Student: The target is a carboxypeptidase-like regulatory domain-containing protein from Eubacteriales.

Target sequence: MKGRSQASIILCGSKLRRNRQYNVNVILRTHRFQIIRGTVYDHSQQPSIGAVVQITQIRADDNNKRKILGYCSTDENGEYVFAISALACMKYEMAVYAPLS

Starting minibinder: QFFKFFNFKGKSDEELQRAFEAARNAFKDFKSYLPSVDSKGRLNIYFEDKDGNPYLAFDGRLFRLEKLSDDELVLYEGDRELQRYAPISVRFQ

Co-folded model of the target and the binder:
């Protein structure tokens, strides 16, 4: 199902953590990165190329206070990949900024 | 005319996790750390210094991101403005 164009999306920290795996040599860490990948399309259904994605943490346990965690970019296919150490009680917003000419 | 000889995006999640964790030690004293892969398939690190100033680092180059407002981001290298950005509505997949 195609989603509508939107200013941002929200990812739930608990869903991001569900696919954790352990092996015998793993030291349990609060810093374990979850890899987040995807593709961004503009309103014309074309890849959003060379855009910047802002990642913001929303602290549901602290009055939905917002903290910018960082920025990554999209490539020539509109694709991005980044990592966060997701916390189960948090939400993570992705918002896209396109280059101006 | 650029040829891609290497693309970190082709790496598995586990390979990326190892690379991002290995790079973290260089940034352990900073307030923020968000690793990603840039448009050319190389590691890119967003971090904030002790005063909260935002930077992007890749391949030994240092860039500064400045959020002028909710509607405008600017990318610098040193004092040179490289690119401005504005929010757009998009579809994520």
């Amino acid at each position: 199902m195609k989603g509508r164009s939107q200013a941002s999306i929200i990812l739930c920290g608990s869903k991001l953590r569900r696919n954790r795996q352990y092996n015998v040599n793993v030291i349990l860490r609060t810093h374990r990165f979850q890899i987040i990948r995807g593709t961004v399309y503009d309103h014309s259904q074309q890849p959003s190329i060379g855009a910047v994605v802002q990642i913001t943490q929303i602290r549901a346990d602290d009055n939905n206070k917002r903290k910018i965690l960082g920025y990554c970019s999209t490539d020539e296919n509109g694709e991005y990949v980044f990592a966060i150490s997701a916390l189960a009680c948090m939400k993570y917003e992705m918002a896209v900024y396109a280059p101006l000419s | 005319q650029f040829f891609k000889f290497f693309n970190f995006k082709g790496k598995s999640d586990e390979e990326l996790q190892r690379a991002f964790e290995a790079a973290r030690n260089a940034f352990k004293d900073f307030k923020s750390y968000l690793p990603s892969v840039d448009s050319k398939g190389r590691l890119n690190i967003y971090f904030e210094d002790k005063d909260g100033n935002p930077y992007l680092a890749f391949d030994g180059r240092l860039f500064r991101l400045e959020k002028l407002s909710d509607d405008e981001l600017v990318l610098y290298e040193g004092d040179r403005e490289l690119q401005r950005y504005a929010p757009i509505s998009v579809r994520f997949q």

Tutor: Every structure and binding outcome here is computed, not measured.

Student: The first round makes binder substitutions Asp13Arg and Leu34Ile. Helix residue Asp13 salt-bridges target Arg37, while strand residue Leu34 rests against target Ile55, Leu69, Gly70 and Phe82. What happens?

Tutor: The predicted effect is strongly negative. Ile34 keeps those neighbours, but the salt bridge disappears, and placing one arginine near another is probably unfavourable.

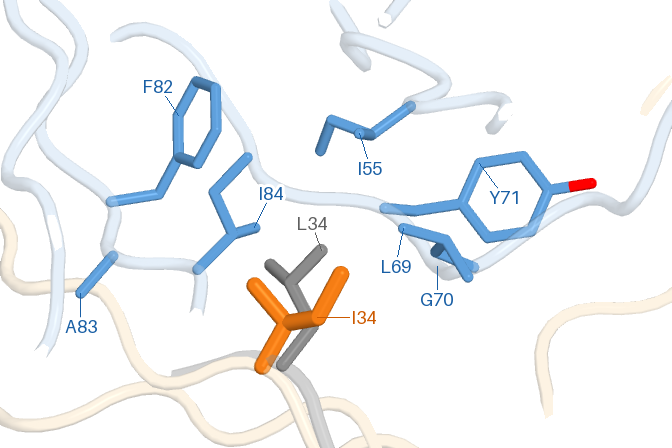
Leu34Ile near target Ile55, Leu69 and Phe82, with the old side chain gray, the new orange and target residues blue. Only one of the repeated predictions is pictured each time, with dashes for its possible hydrogen bonds; the text counts only contacts that most of the models share.

Student: Back on the starting design, what about Leu73Tyr, Ser89Leu and Gln93Asn? Leu73 touches target Tyr71 and Tyr97, Ser89 touches target Gln6, and Gln93 hydrogen-bonds to target Thr39 and Tyr41.

Tutor: They are predicted to be very harmful. No reliable binding arrangement emerges, leaving the cause unclear.

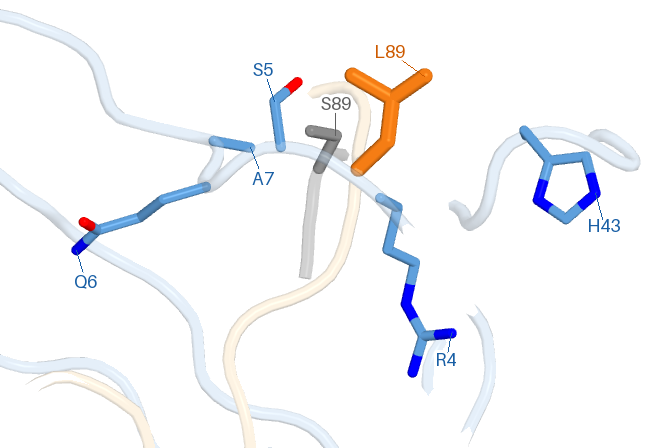
Ser89Leu beside target Ser5, Gln6 and His43.

Student: And Gln17Met, Pro35Ala and Tyr46His? Gln17 hydrogen-bonds to target Arg32 and Phe33, Pro35 touches target Phe33 and Ala83, and Tyr46 covers target Leu69 through Tyr71.

Tutor: A large negative effect is predicted. Met17 makes nonpolar contacts without those bonds, Ala35 keeps only its backbone bond to Ala83, and His46 loses Leu69. Thinner packing around Phe33 and Leu69 may contribute.

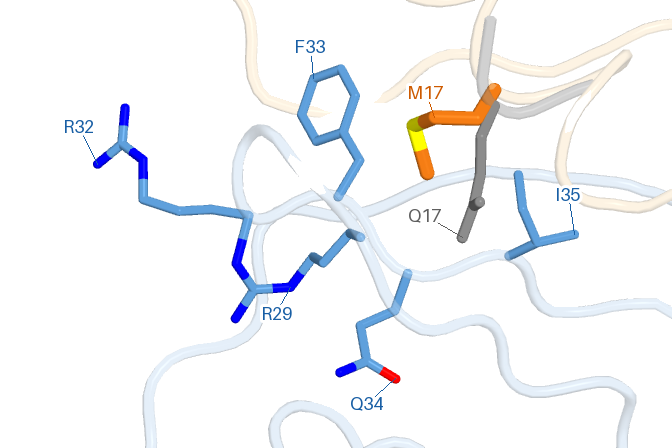
Gln17Met beside target Arg32, Phe33 and Ile35.

Student: Next come Phe20Tyr, Pro87Ser and Gln93Trp. Phe20 lies against target Phe33, Ile35 and Ala83, Pro87 against target Tyr97, and Gln93 against target Tyr41.

Tutor: This set is predicted to be very harmful, with no dependable placement on the target. A hydroxyl might suit Phe20's greasy surroundings poorly, but no substitution is isolated.

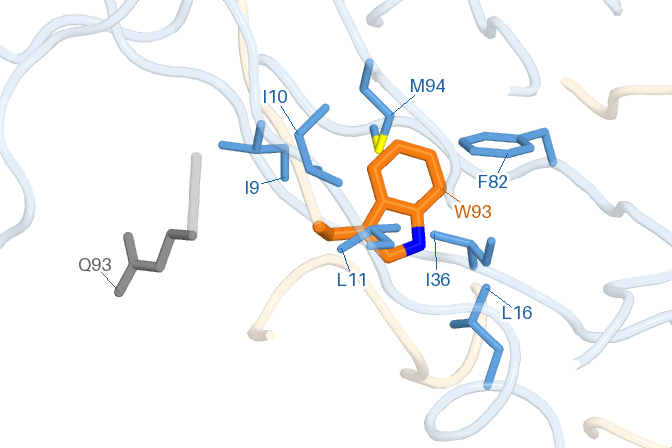
Gln93Trp overlaid on the earlier pose, with target Ile9, Ile10 and Leu11 among the residues drawn.

Student: What about Lys9Glu, in a loop that salt-bridges target Asp75, with Pro87Val beside target Tyr97?

Tutor: The predicted effect is sharply negative. Val87 still reaches Tyr97, but Glu9 has no stable partner and the binder shifts. Charge repulsion from Asp75 is a plausible reason.

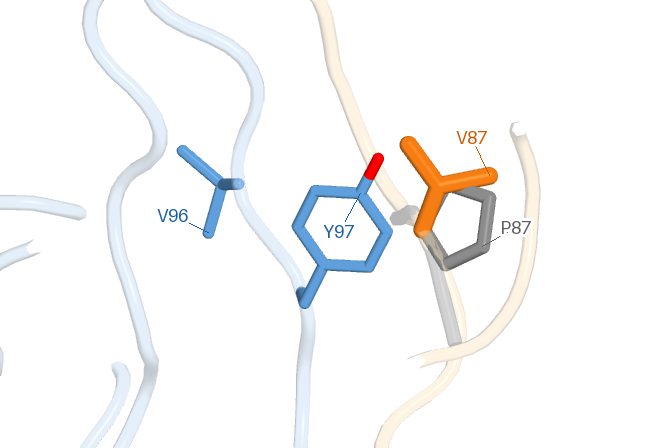
Pro87Val beside target Val96 and Tyr97.

Student: Suppose we take Asp13Glu, Gln83Glu and Val90Ile. Asp13 pairs with target Arg37, Gln83 contacts target Pro99 and Leu100, and Val90 touches target Val40 and Val96 while bonding to Gln6's backbone.

Tutor: Together they are predicted to be very harmful. Glu83 bonds to target Ser101 instead of Leu100, Ile90 loses the Gln6 bond, and Glu13 misses Arg37. Keeping the charge apparently doesn't preserve the geometry.

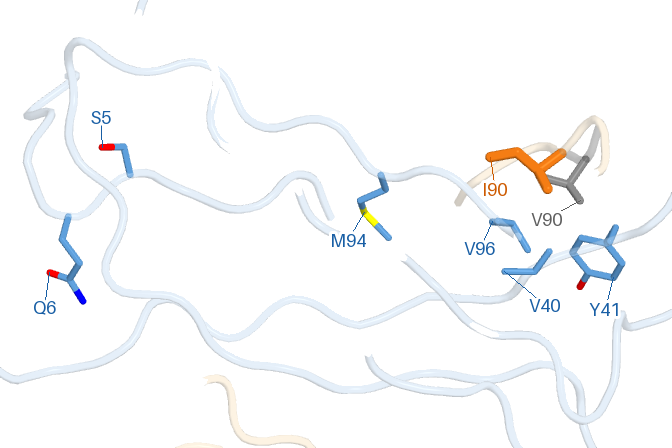
Val90Ile near target Gln6, Val40 and Val96.

Student: And Asp13Glu with Leu73Phe, at the strand position touching target Tyr71 and Tyr97?

Tutor: Again the predicted effect is strongly negative. Phe73 adds target Val52, but the Arg37 bridge goes, as does binder Lys67's bond to target Gln54. Either substitution could be responsible.

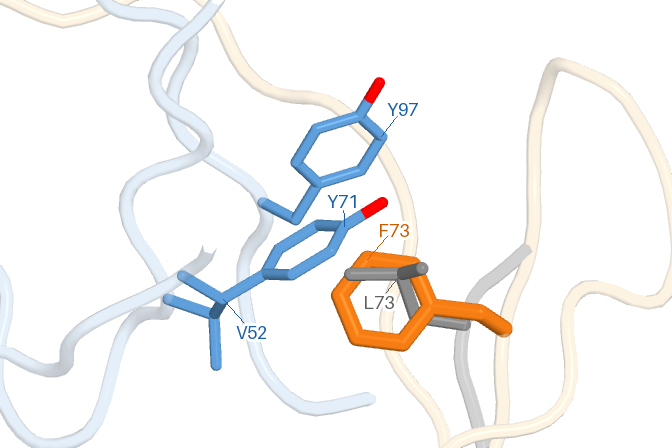
Leu73Phe near target Val52, Tyr71 and Tyr97.

Student: How about Glu21Met, Leu34Val and Pro87Tyr? Glu21 touches target Phe33, Leu34 the target's Ile55 and Phe82 patch, and Pro87 target Tyr97.

Tutor: They are predicted to be very harmful. Met21 adds target His31 and Tyr87 adds target Ala95, but Val34 loses Ile55 and Phe82. Valine may be too short for that patch.

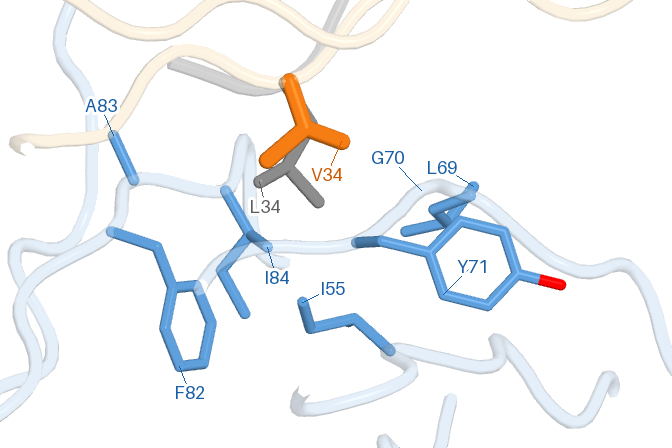
Leu34Val near target Ile55, Leu69 and Phe82.

Student: Now two loop substitutions, Lys11Ala and Ile88Gln. Lys11's backbone bonds to target Arg37, and Ile88 touches target Val96 and Ala98.

Tutor: The predicted effect is positive, and both enter the working design. Gln88 keeps a backbone bond to Val96 and adds a hydrogen bond to target Ser48. Ala11 only grazes Arg37, though removing a nearby positive charge might help. The credit can't be divided.

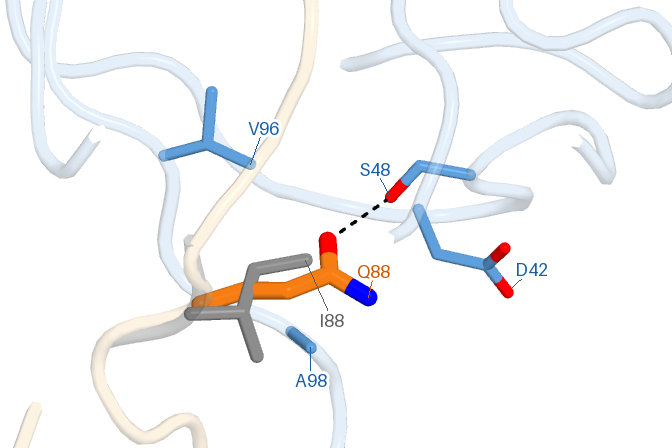
Ile88Gln near target Ser48, Val96 and Ala98.

Student: From there, what do Leu16Val, Glu21Pro and Tyr46Arg do? Leu16 brushes target Ile35, Glu21 bonds to target Phe33's backbone, and Tyr46 covers target Leu69 through Tyr71.

Tutor: They are predicted to be very harmful, and no trustworthy complex emerges. Proline could disrupt the binder's helix, although the other substitutions may matter too.

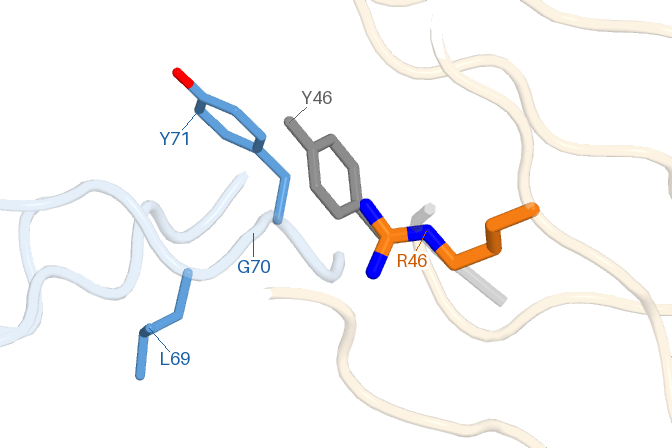
Tyr46Arg overlaid on the earlier pose, beside target Leu69, Gly70 and Tyr71.

Student: And Arg84Tyr with Gln88His? Arg84 contacts target Leu100, and Gln88 bonds to target Ser48.

Tutor: Here the predicted effect is negative. Tyr84 keeps its contacts, but His88 lacks the Ser48 bond and binder Val90 lets go of target Gln6. The loop may sit less well.

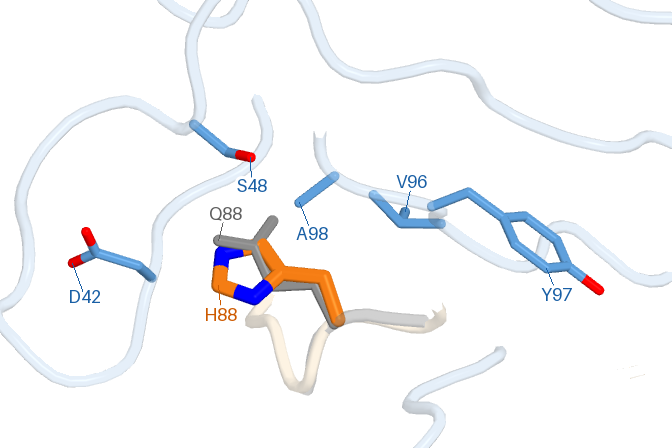
Gln88His near target Ser48, Val96 and Ala98.

Student: This round has three strand substitutions, Phe58Ile, Leu65Phe and Tyr85Phe. Phe58 has no lasting target contact, Leu65 touches target Tyr71, and Tyr85 meets target Val52 and Tyr97 through Pro99.

Tutor: The trio is predicted to be helpful and joins the working design. Ile58 stays out of contact, Phe65 adds Val52, and Phe85 keeps its neighbours. Fuller nonpolar coverage around Val52 may explain the gain, though none is tested alone.

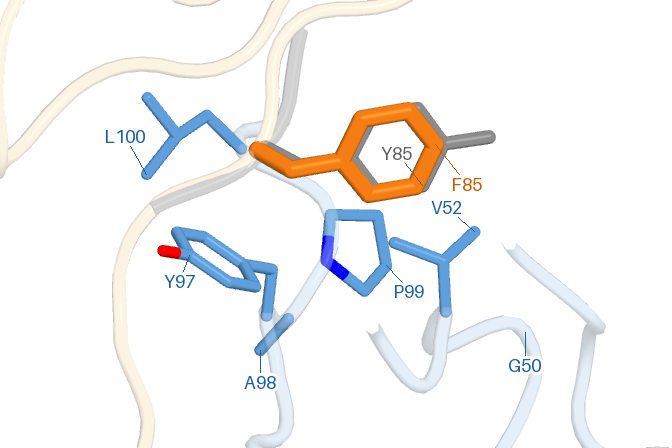
Tyr85Phe near target Val52, Tyr97, Ala98 and Pro99.

Student: What about Asp38Asn, Ala86Leu and Phe92Ala? Asp38 grazes target Ser73, Ala86 contacts target Ala98 and Leu100, and Phe92 nestles among target Ile9, Val40, Tyr80, Met94 and Val96.

Tutor: The predicted effect is negative. Asn38 and Leu86 keep their contacts, while Ala92 holds none, and binder Arg91 loses its backbone bond to target Tyr41. Vacating that hydrophobic pocket probably loosens the binder's tail.

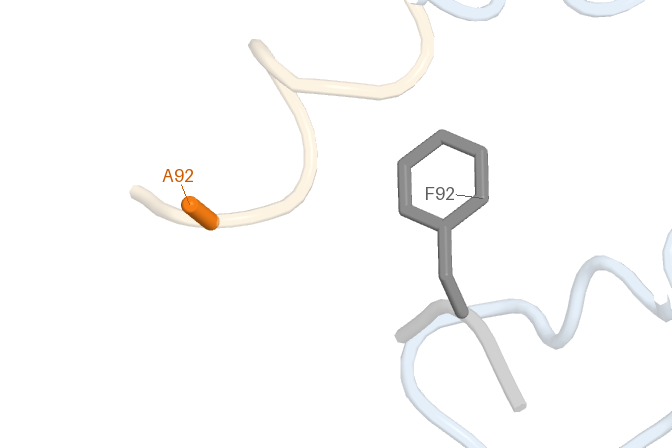
Phe92Ala, with the old binder overlaid on the new pose and no target residue close enough to draw.

Student: And Ser12Gly with Tyr33Phe? Ser12 brushes target Arg37, and binder Tyr33 touches target Phe33.

Tutor: They are predicted to be harmless, with no real gain, so the working design stands. Both contacts persist, suggesting neither hydroxyl is essential.

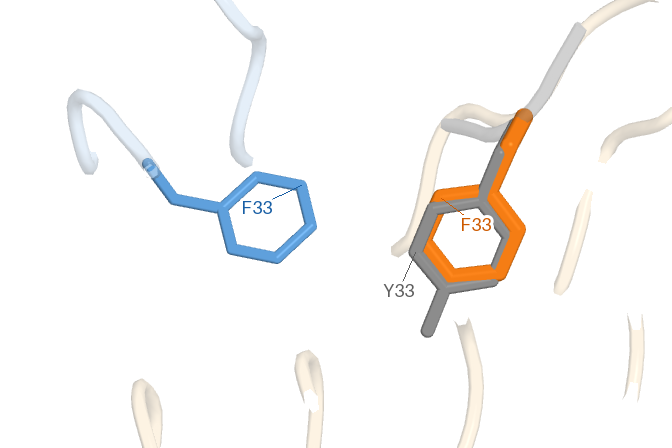
Binder Tyr33Phe beside target Phe33.

Student: Consider Asp13Arg, Val90Pro and Arg91Pro. Asp13 bridges to target Arg37, while Val90 and Arg91 form backbone bonds with target Gln6 and Tyr41.

Tutor: These are predicted to be harmful. Arg13 trades its bridge for a bond to target Ile35's backbone, and both prolines largely disengage. Proline lacks a backbone NH, which likely hinders strand pairing here.

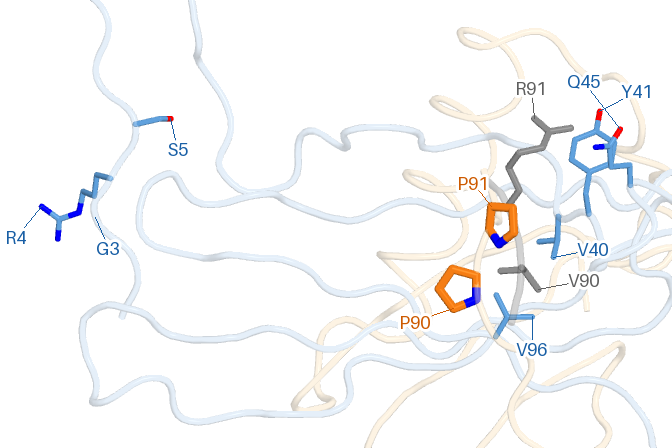
Val90Pro and Arg91Pro near target Val40, Tyr41 and Val96.

Student: What of Ile58Phe, Gln88Lys and Ser89Lys? Ile58 has no steady partner, Gln88 bonds to target Ser48, and Ser89 skims target Ser5 and Gln6.

Tutor: The predicted effect is negative. Phe58 remains uninvolved and Lys89 settles against Ser5 and Gln6, but Lys88 loses Ser48. Adjacent positive charges may suit this loop poorly, though the contacts don't settle it.

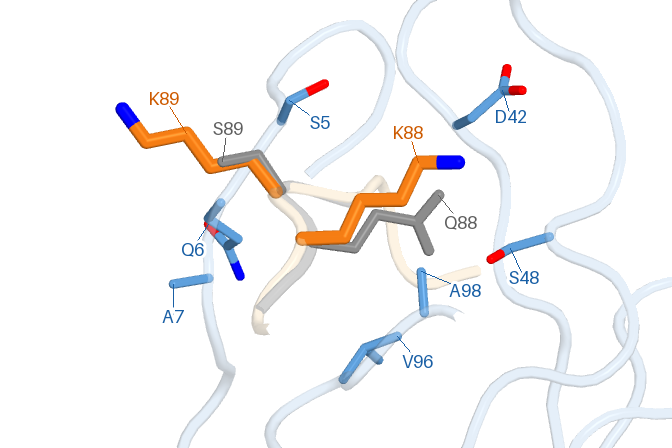
Gln88Lys and Ser89Lys near target Ser5, Gln6, Ser48 and Val96.

Student: And Gln88Ser with Arg91Tyr? Gln88 bonds to target Ser48, and Arg91 to target Tyr41 and Gln45.

Tutor: The predicted effect is neutral, and neither is kept. The Ser48 and Gln45 bonds go, but Tyr91 retains backbone pairing and touches target Asp42 and His43. Either that compensates, or the lost bonds matter little.

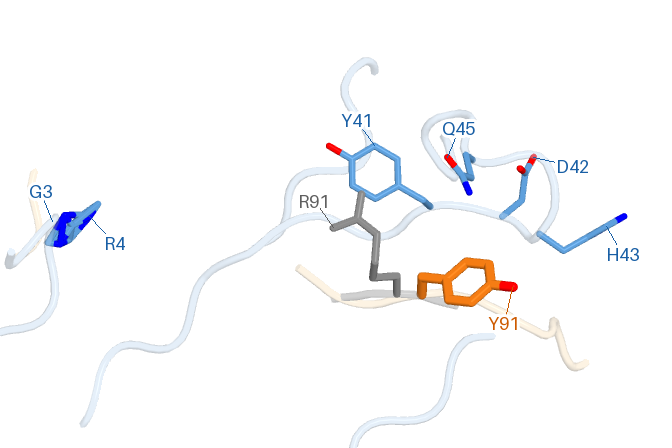
Arg91Tyr near target Tyr41, Asp42, His43 and Gln45.

Student: Which design comes out best?

Tutor: The one carrying Lys11Ala, Phe58Ile, Leu65Phe, Tyr85Phe and Ile88Gln, whose predicted binding is far better than the start's.

Final sequence: QFFKFFNFKGASDEELQRAFEAARNAFKDFKSYLPSVDSKGRLNIYFEDKDGNPYLAIDGRLFRFEKLSDDELVLYEGDRELQRFAPQSVRFQ

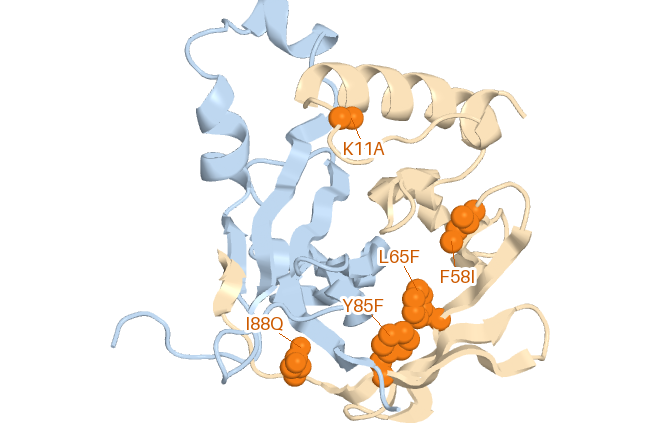
The final complex, with the target pale blue, the binder pale orange and changed side chains as orange spheres.

Student: So what does this target want?

Tutor: The predictions favor backbone pairing from binder positions 35 and 37 to target Ala83 and Val81, and from the binder's tail, positions 84 to 93. Around that, they favor nonpolar side chains: Phe20 against target Phe33 and Ile35, Leu34 reaching target Ile55 and Phe82, Phe65 and Phe85 over target Val52, and Phe92 in its pocket. They also favor Asp13 facing target Arg37, Lys9 near target Asp75, and glutamine at 88, although serine passes alongside Tyr91.

They argue against reversing those charges, lengthening Asp13, shrinking Leu34 or Phe92, and putting proline at 21, 90 or 91. Because the substitutions all come in groups, each individual preference remains an inference.